# Side-chain swaps in a nanobody against a DUF306 protein

The target is a DUF306 domain-containing protein from Mucispirillum: MKKLILSAVLLSLFIFGCKAGNMEEVINKKEYRLATNPKITIGFDNGSVFGSSGVNSYTGSYSIKNGSITFGNMGSTMMMGLEEDMDNETKYLSSLKESLPVKLDKDNNLLIGEYLFIPREK

The starting nanobody, numbered sequentially along its chain, is: QVQLQESGGGLVQPGGSLRLSCAASGSSISDLSMGWYRQAPGKQRELVAAIYPNGSTDYADSVKGRFTISRDNAKNTVYLQMNSLKPEDTAVYYCTAKDFSRKPYYWGQGTQVTVSS

Predicted structure:
């Protein structure tokens, strides 16, 4: 009885441990909204990251390695908006450092640093 | 770094006109989105007008047809022409700029406009 349970656990660990790119496959072509501010979104498309930071649209590159996501070549549109949204946007974009911890929970919510992103239904 | 200096505020009677100037340094305004915000006492700061690198503009509904944003790239300066001024236009007016990067918006120190008889 314990042998079968142990084998299933080892297989699960083996699968997750051997597929470092599995997270990238799960998130690719998907979009998420920030749980605390749904004006802020993030999406992934074959090495590119994109979304709304509240006032502006942003784009960049991303890669995932060893449980961390790295952002690069980040740019945004240059719109004016509500000051509260501009402040929230600035805080969000400045927090996207070159490398942040990244993980999925059992419901496929995406945690990047301290930001919890909820899948957008498609 | 972009630095912004406003000028041209003052006291004006209802129906009067005023032109605000915002001199920029540290970057060419042709590469920036430029805007004017205002804050009346006890209120949130609100967008008045914006001008973008491609020359397009945005205006708050309350100022359309009365205010005109413009720029002079040779002087690195943005203007707000305010016509048909009303008491509700009384506020501190702030110049704002945004570049393409993820850097914060830049803000000037503000200039007071008072519309009163």
């Amino acid at each position: 009885m314990k042998k079968l349970i142990l084998s299933a656990v080892l297989l699960s660990l083996f699968i997750f441990g051997c597929k470092a790119g599995n997270m990238e496959e799960v998130i690719n072509k998907k979009e998420y909204r920030l749980a605390t501010n749904p004006k802020i979104t993030i999406g992934f498309d074959n090495g590119s990251v994109f979304g709304s930071s509240g006032v502006n649209s942003y784009t960049g590159s991303y890669s995932i390695k060893n449980g961390s996501i790295t952002f690069g070549n980040m740019g945004s549109t240059m719109m004016m908006g509500l000051e509260e949204d501009m402040d929230n946007e600035t805080k969000y974009l400045s927090s996207l450092k070159e490398s942040l911890p990244v993980k999925l929970d059992k419901d496929n919510n995406l945690l990047i640093g301290e930001y919890l992103f909820i899948p957008r239904e498609k | 770094q972009v630095q912004l200096q406003e000028s041209g505020g003052g006291l004006v009677q209802p129906g009067g006109s005023l032109r605000l100037s915002c001199a920029a340094s540290g970057s060419s305004i042709s590469d920036l989105s430029m805007g004017w915000y205002r804050q009346a006492p006890g209120k949130q700061r609100e967008l008045v007008a914006a001008i973008y690198p491609n020359g397009s503009t945005d205006y708050a509904d309350s100022v359309k047809g009365r205010f005109t944003i413009s720029r002079d790239n040779a002087k690195n300066t943005v203007y707000l022409q305010m016509n048909s001024l009303k008491p509700e236009d009384t506020a501190v007016y702030y110049c704002t700029a945004k570049d393409f990067s993820r850097k914060p918006y830049y803000w000037g120190q503000g200039t007071q406009v008072t519309v009163s008889s």

All structures and binding outcomes described here are computed, not measured.

## The CDR3 loop

The first trial swaps binder Phe100 to Gln, and the variant is predicted to bind more strongly than the starting design. Phe100 packs against target Gly75, Ser76 and Met78. Glutamine keeps the Met78 contact and the backbone hydrogen bonds to Ser76, but gives up the packing on Gly75 and Ser76. The contacts do not explain the gain. This variant becomes the template, the best design so far, on which further swaps are made.

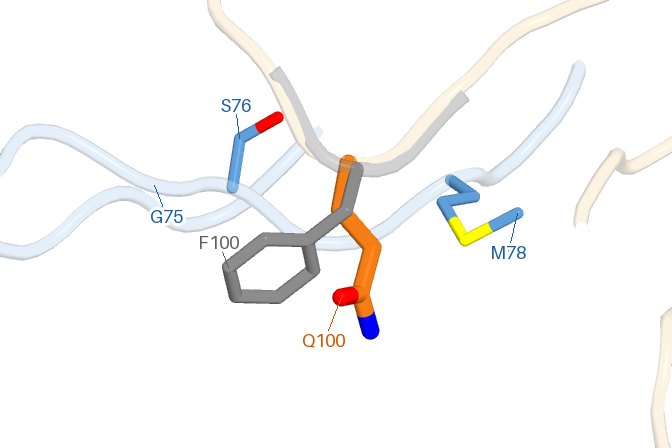
Phe100 to Gln beside target Gly75, Ser76 and Met78, with the old side chain gray, the new one orange and the target blue. Each close-up shows one of several predicted models, with close polar atoms joined by dashes; only those that persist from model to model count as bonds in the text.

With binder Tyr105 to Trp, the design is predicted to perform worse than the template. Tyrosine hydrogen-bonds to target Asn56, Glu89 and the Met79 backbone while packing on Met80 and Met86. Of these partners tryptophan keeps only Met86, turning instead to Glu83 and a hydrogen bond with Asp87. The larger ring, lacking a hydroxyl, seems unable to reach the same polar groups.

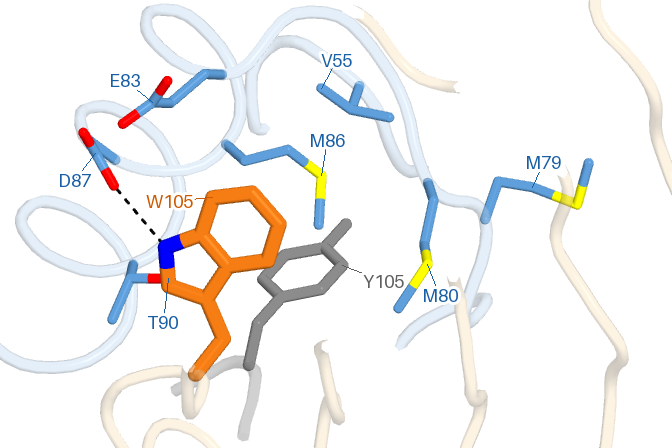
Tyr105 to Trp near target Met79, Met80, Glu83, Met86 and Asp87.

Combining binder Pro104 to Ser with Tyr105 to Trp makes the modelled interaction weaker than the template's. Serine loses proline's packing on target Thr90, and tryptophan again forfeits tyrosine's hydrogen bonds. Binder Lys98 gains a salt bridge to target Glu89 but leaves Met78. Since tryptophan is unfavorable alone, the effect of serine is unclear, and neither swap is kept.

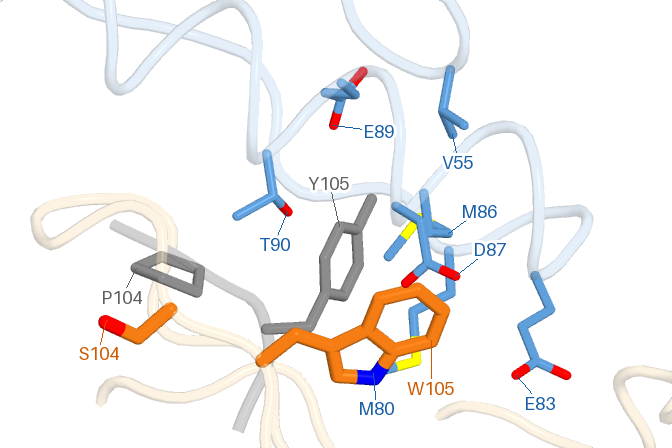
Pro104 to Ser and Tyr105 to Trp near target Glu83, Met86, Asp87 and Thr90.

The next trial pairs binder Asp58 to Glu, in CDR2, with Ser101 to Tyr, and the variant is expected to bind more strongly than the template. Either acid at position 58 only grazes target Met79. At 101, a backbone hydrogen bond to Ser76 gives way to packing across target Met74, Gly75, Ser76 and Leu93. Binder Arg102 moves off Met74 and gains Ser94, while Gln100 loosens its hold on Ser76 and Met78. The ring's broad coverage is a plausible benefit, although neither swap is tested alone. Both enter the template.

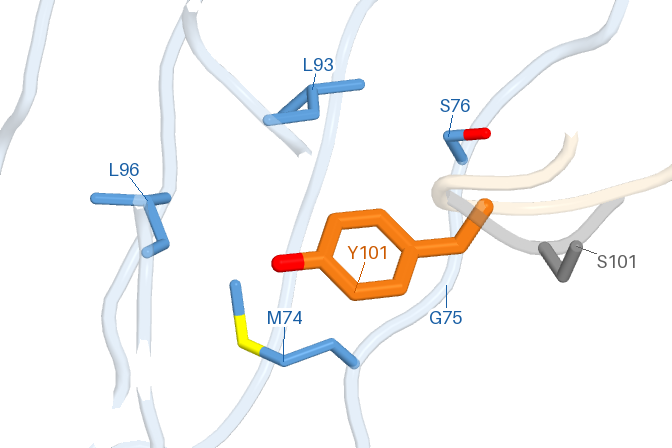
Ser101 to Tyr beside target Met74, Gly75, Ser76 and Leu93.

On this updated template, binder Tyr105 to Trp gives a variant predicted to perform worse. Tryptophan once more trades the hydrogen bonds to target Asn56, Glu89 and Met79 for one to Asp87, and loses Met80. The preference for tyrosine thus survives a change elsewhere in the loop.

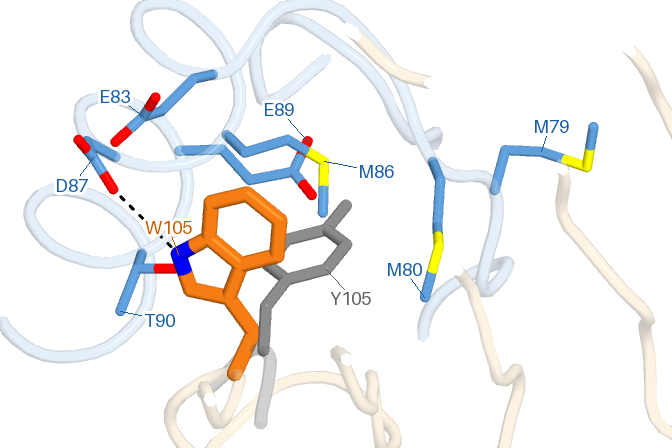
Tyr105 to Trp among target Met79, Met80, Glu83, Met86, Asp87 and Glu89.

Relative to the template, binder Tyr105 to Phe makes the computed interaction far weaker. Removing just the hydroxyl eliminates the hydrogen bonds and the packing on target Met80, leaving only Met86. The hydroxyl probably both engages polar partners and holds the ring against the methionines, so Tyr105 stays.

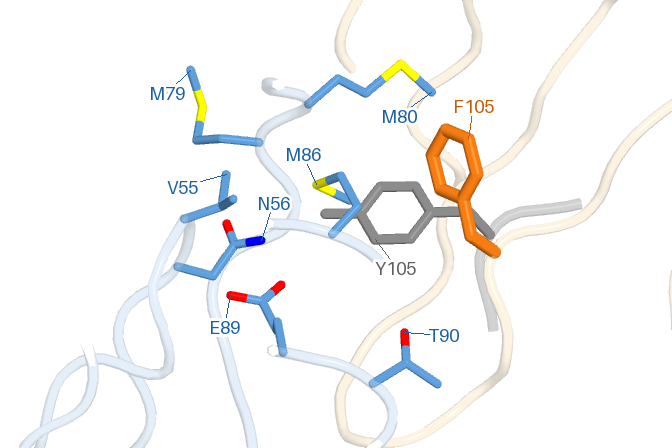
Tyr105 to Phe near target Asn56, Met79, Met80, Met86 and Glu89.

## Around the target's methionine loop

When binder Thr96, at the base of CDR3, is swapped to Pro, the variant is predicted to bind far less strongly than the template. Threonine packs on target Met80, whereas proline hardly reaches it, and binder Leu47 loses its Met80 contact too. Proline also lacks a backbone NH and may distort the strand supporting this site.

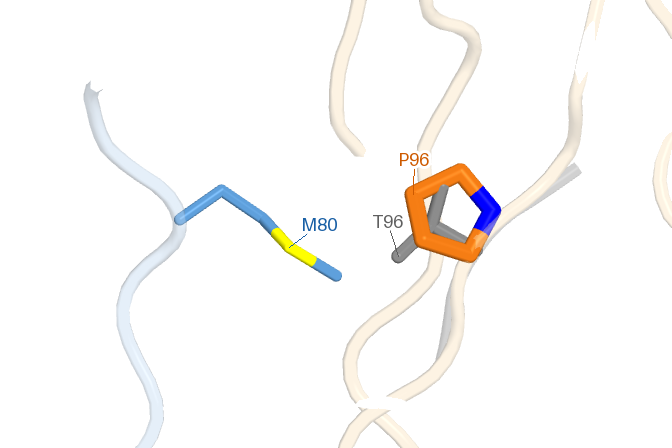
Thr96 to Pro beside target Met80.

The variant carrying binder Gly35 to Phe, in CDR1, performs far worse than the template in prediction. Glycine lies just within reach of target Met80, and with phenylalanine no reliable pose emerges. The absence of a side chain here may leave room for the methionine, which a ring would crowd out.

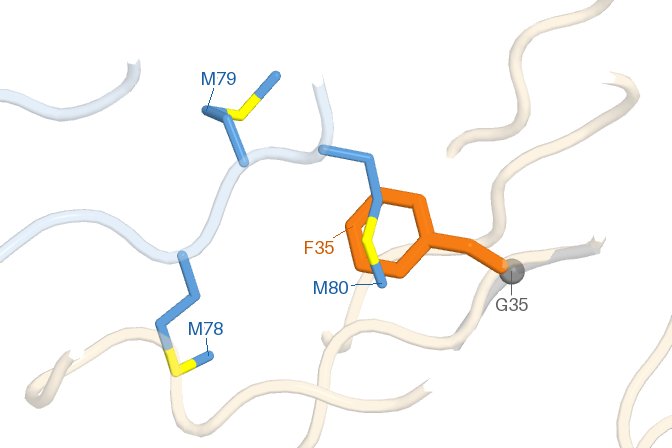
Gly35 to Phe near target Met78, Met79 and Met80, with the variant laid onto the template's pose.

Together, binder Lys98 to Asn and Tyr105 to Phe make the predicted interaction far weaker. In the template, lysine packs on target Met78 and tyrosine supplies its hydrogen bonds, but the variant's placement is too uncertain to read new contacts. Phenylalanine is very costly by itself, so asparagine cannot be judged separately.

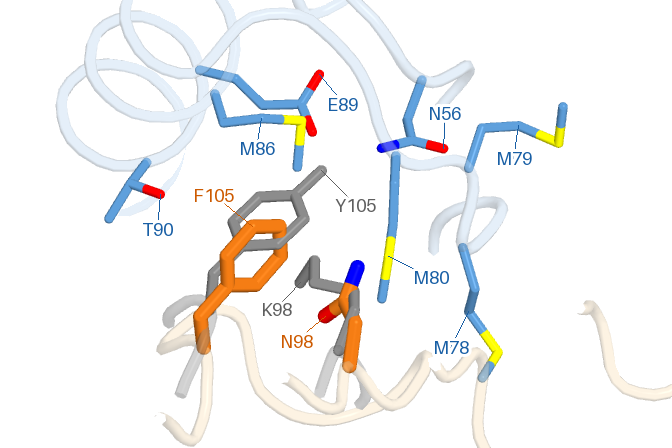
Lys98 to Asn and Tyr105 to Phe near target Asn56, Met78, Met79, Met80 and Met86.

With binder Thr96 to Ala, the variant is expected to bind less strongly than the template. The shorter side chain makes only marginal contact with target Met80, and binder Trp107 loses its packing on target Glu83. Both replacements at 96 thus lose their grip on Met80, suggesting that threonine's branched side chain fits this space. Alanine's smaller penalty may reflect less disturbance of the backbone.

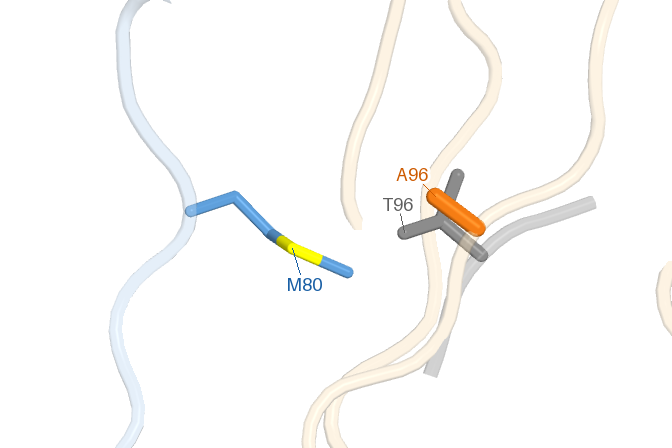
Thr96 to Ala beside target Met80.

A variant with binder Ala50 to Gly and Tyr52 to Phe, both in CDR2, is predicted to perform far worse than the template. The original residues pack on target Met80 and Met79 respectively, and the variant finds no dependable pose. It lacks only a methyl group and a hydroxyl, but which loss matters is unresolved.

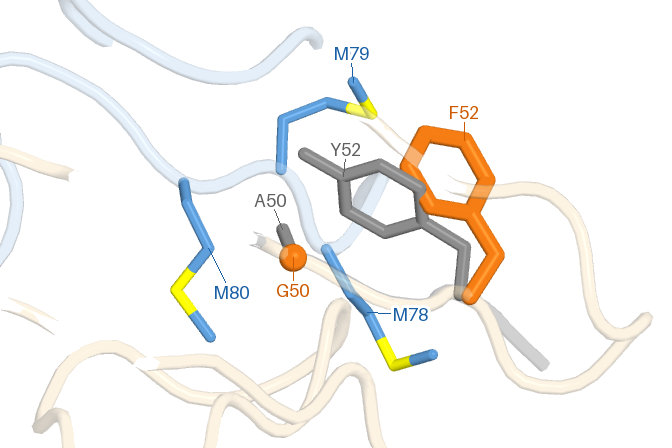
Ala50 to Gly and Tyr52 to Phe near target Met78, Met79 and Met80, with the variant laid onto the template's pose.

Pairing binder Ala50 to Gly with Tyr101 to Pro makes the modelled interaction far weaker than the template's. Glycine makes no stable contact, and binder Tyr105 also comes away from target Met80. Proline keeps target Gly75 and Ser76 but loses Met74 and Leu93. Both variants containing Gly50 fare poorly, which hints that alanine's methyl group helps seat Met80, though neither isolates it.

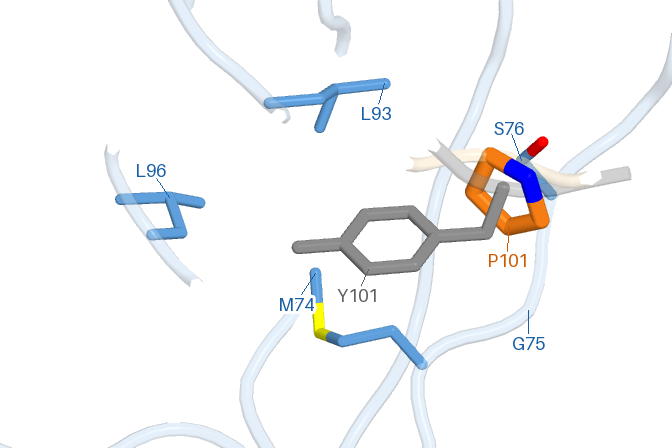
Tyr101 to Pro beside target Met74, Gly75, Ser76 and Leu93.

The swap of binder Ser33 to Tyr, in CDR1, gives a variant predicted to bind far less strongly than the template. Serine packs on target Met78 and hydrogen-bonds to its backbone, whereas the tyrosine variant cannot be placed with confidence. A bulky ring probably does not fit so close to the target's main chain.

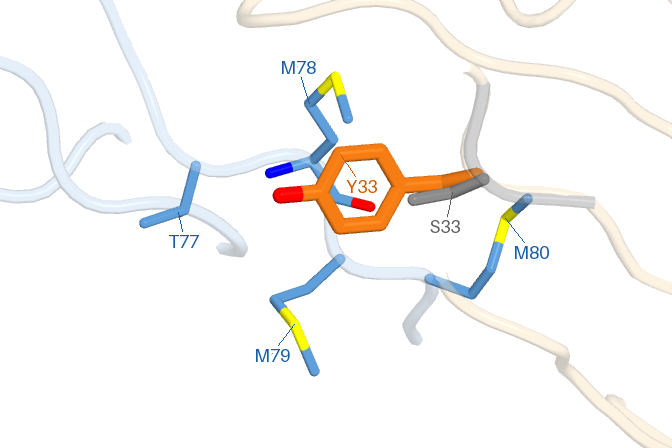
Ser33 to Tyr near target Thr77, Met78, Met79 and Met80, with the variant laid onto the template's pose.

## Beside target Met78 and the nearby helix

Reverting binder Gln100 to Phe yields a design computed to perform worse than the template. Both residues merely brush target Met78 in this background, and binder Arg102 loses its contact with target Ser94. The result agrees with the first trial, and again the contacts offer little explanation.

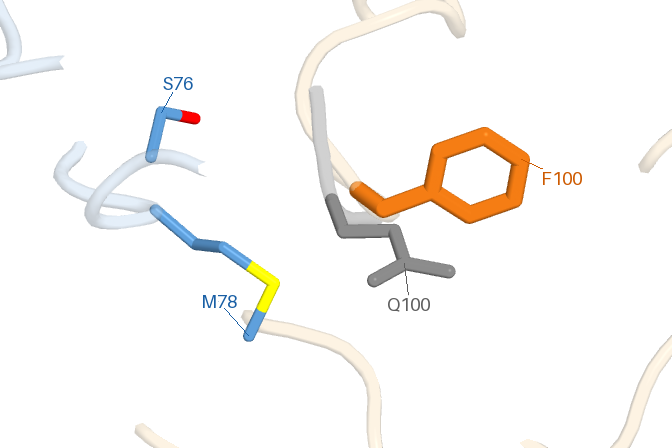
Gln100 to Phe near target Ser76 and Met78.

Relative to the template, binder Lys103 to Pro makes the predicted interaction stronger. Lysine has no lasting contact with the target. Proline packs on target Leu93, Ser94 and Lys97 in the helix, and its backbone hydrogen-bonds to Thr90. Binder Gln100 regains its hold on Ser76 and Met78, and Tyr37 gains Met80, although Tyr101 leaves Met74, Gly75 and Ser76. The rigid ring may set CDR3 in a shape that suits the helix. The swap is carried forward.

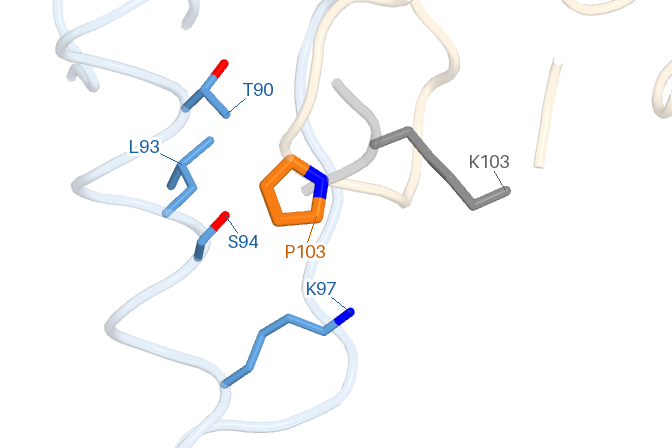
Lys103 to Pro against target Thr90, Leu93, Ser94 and Lys97.

With binder Ser33 to Gln, the variant is expected to bind far less strongly than the template. Serine's contacts with target Met78 disappear, glutamine finds no steady partner, and the nanobody adopts a different pose. Glutamine can form hydrogen bonds but, like tyrosine, is probably too large for this position.

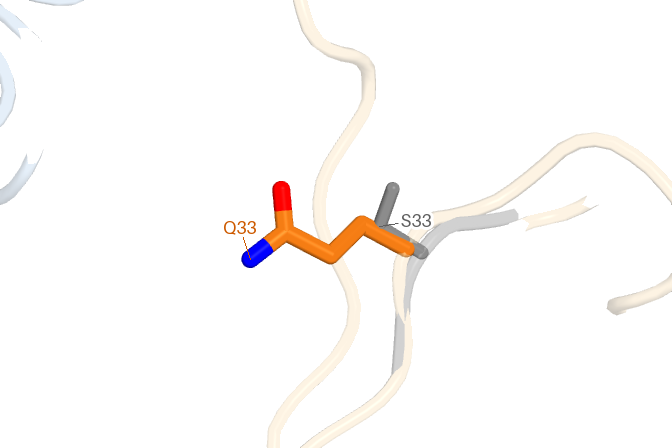
Ser33 to Gln, with the template laid onto the new pose and no target residue close enough to be drawn.

## What the target asks of a binder

The best design carries Asp58 to Glu, Phe100 to Gln, Ser101 to Tyr and Lys103 to Pro. It has a confidently modelled interface and is predicted to bind far better than the starting nanobody.

Its sequence is: QVQLQESGGGLVQPGGSLRLSCAASGSSISDLSMGWYRQAPGKQRELVAAIYPNGSTEYADSVKGRFTISRDNAKNTVYLQMNSLKPEDTAVYYCTAKDQYRPPYYWGQGTQVTVSS

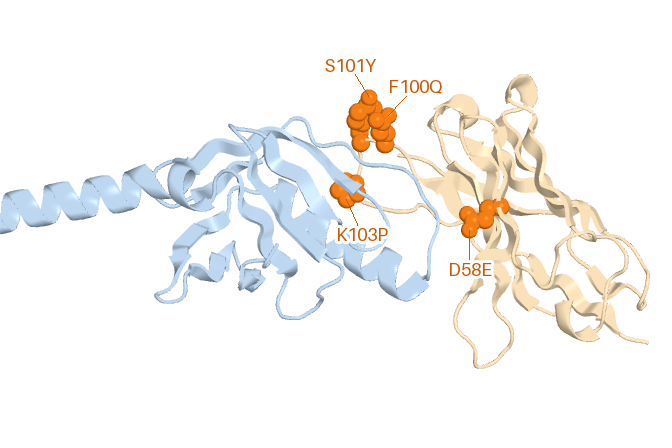
The final complex, with the target pale blue, the binder pale orange and the side chains that differ from the start as orange spheres.

The predictions favor a binder fitted closely around the target's Met78, Met79 and Met80. Binder Tyr37, Leu47, Ala50, Thr96 and Tyr105 surround Met80, Tyr52 covers Met79, and Ser33, Pro53, Lys98 and Gln100 meet Met78. Along the target helix, binder Arg45 forms a salt bridge with Glu83, while Tyr37, Tyr105 and Trp107 pack on Met86.

The favored side chains are a small polar serine at binder position 33, glycine at 35, a branched threonine at 96 and tyrosine, with its hydroxyl, at 105. CDR3 does better with glutamine than phenylalanine at 100, and with proline facing the helix at 103. Glu58 and Tyr101 are supported only as a pair, and the Tyr101 packing largely recedes once Pro103 is present.

The predictions argue against added bulk at 33 or 35, proline or alanine at 96, and either tryptophan or phenylalanine at 105. Trimming Ala50 to glycine also looks risky, though that evidence comes only from paired swaps.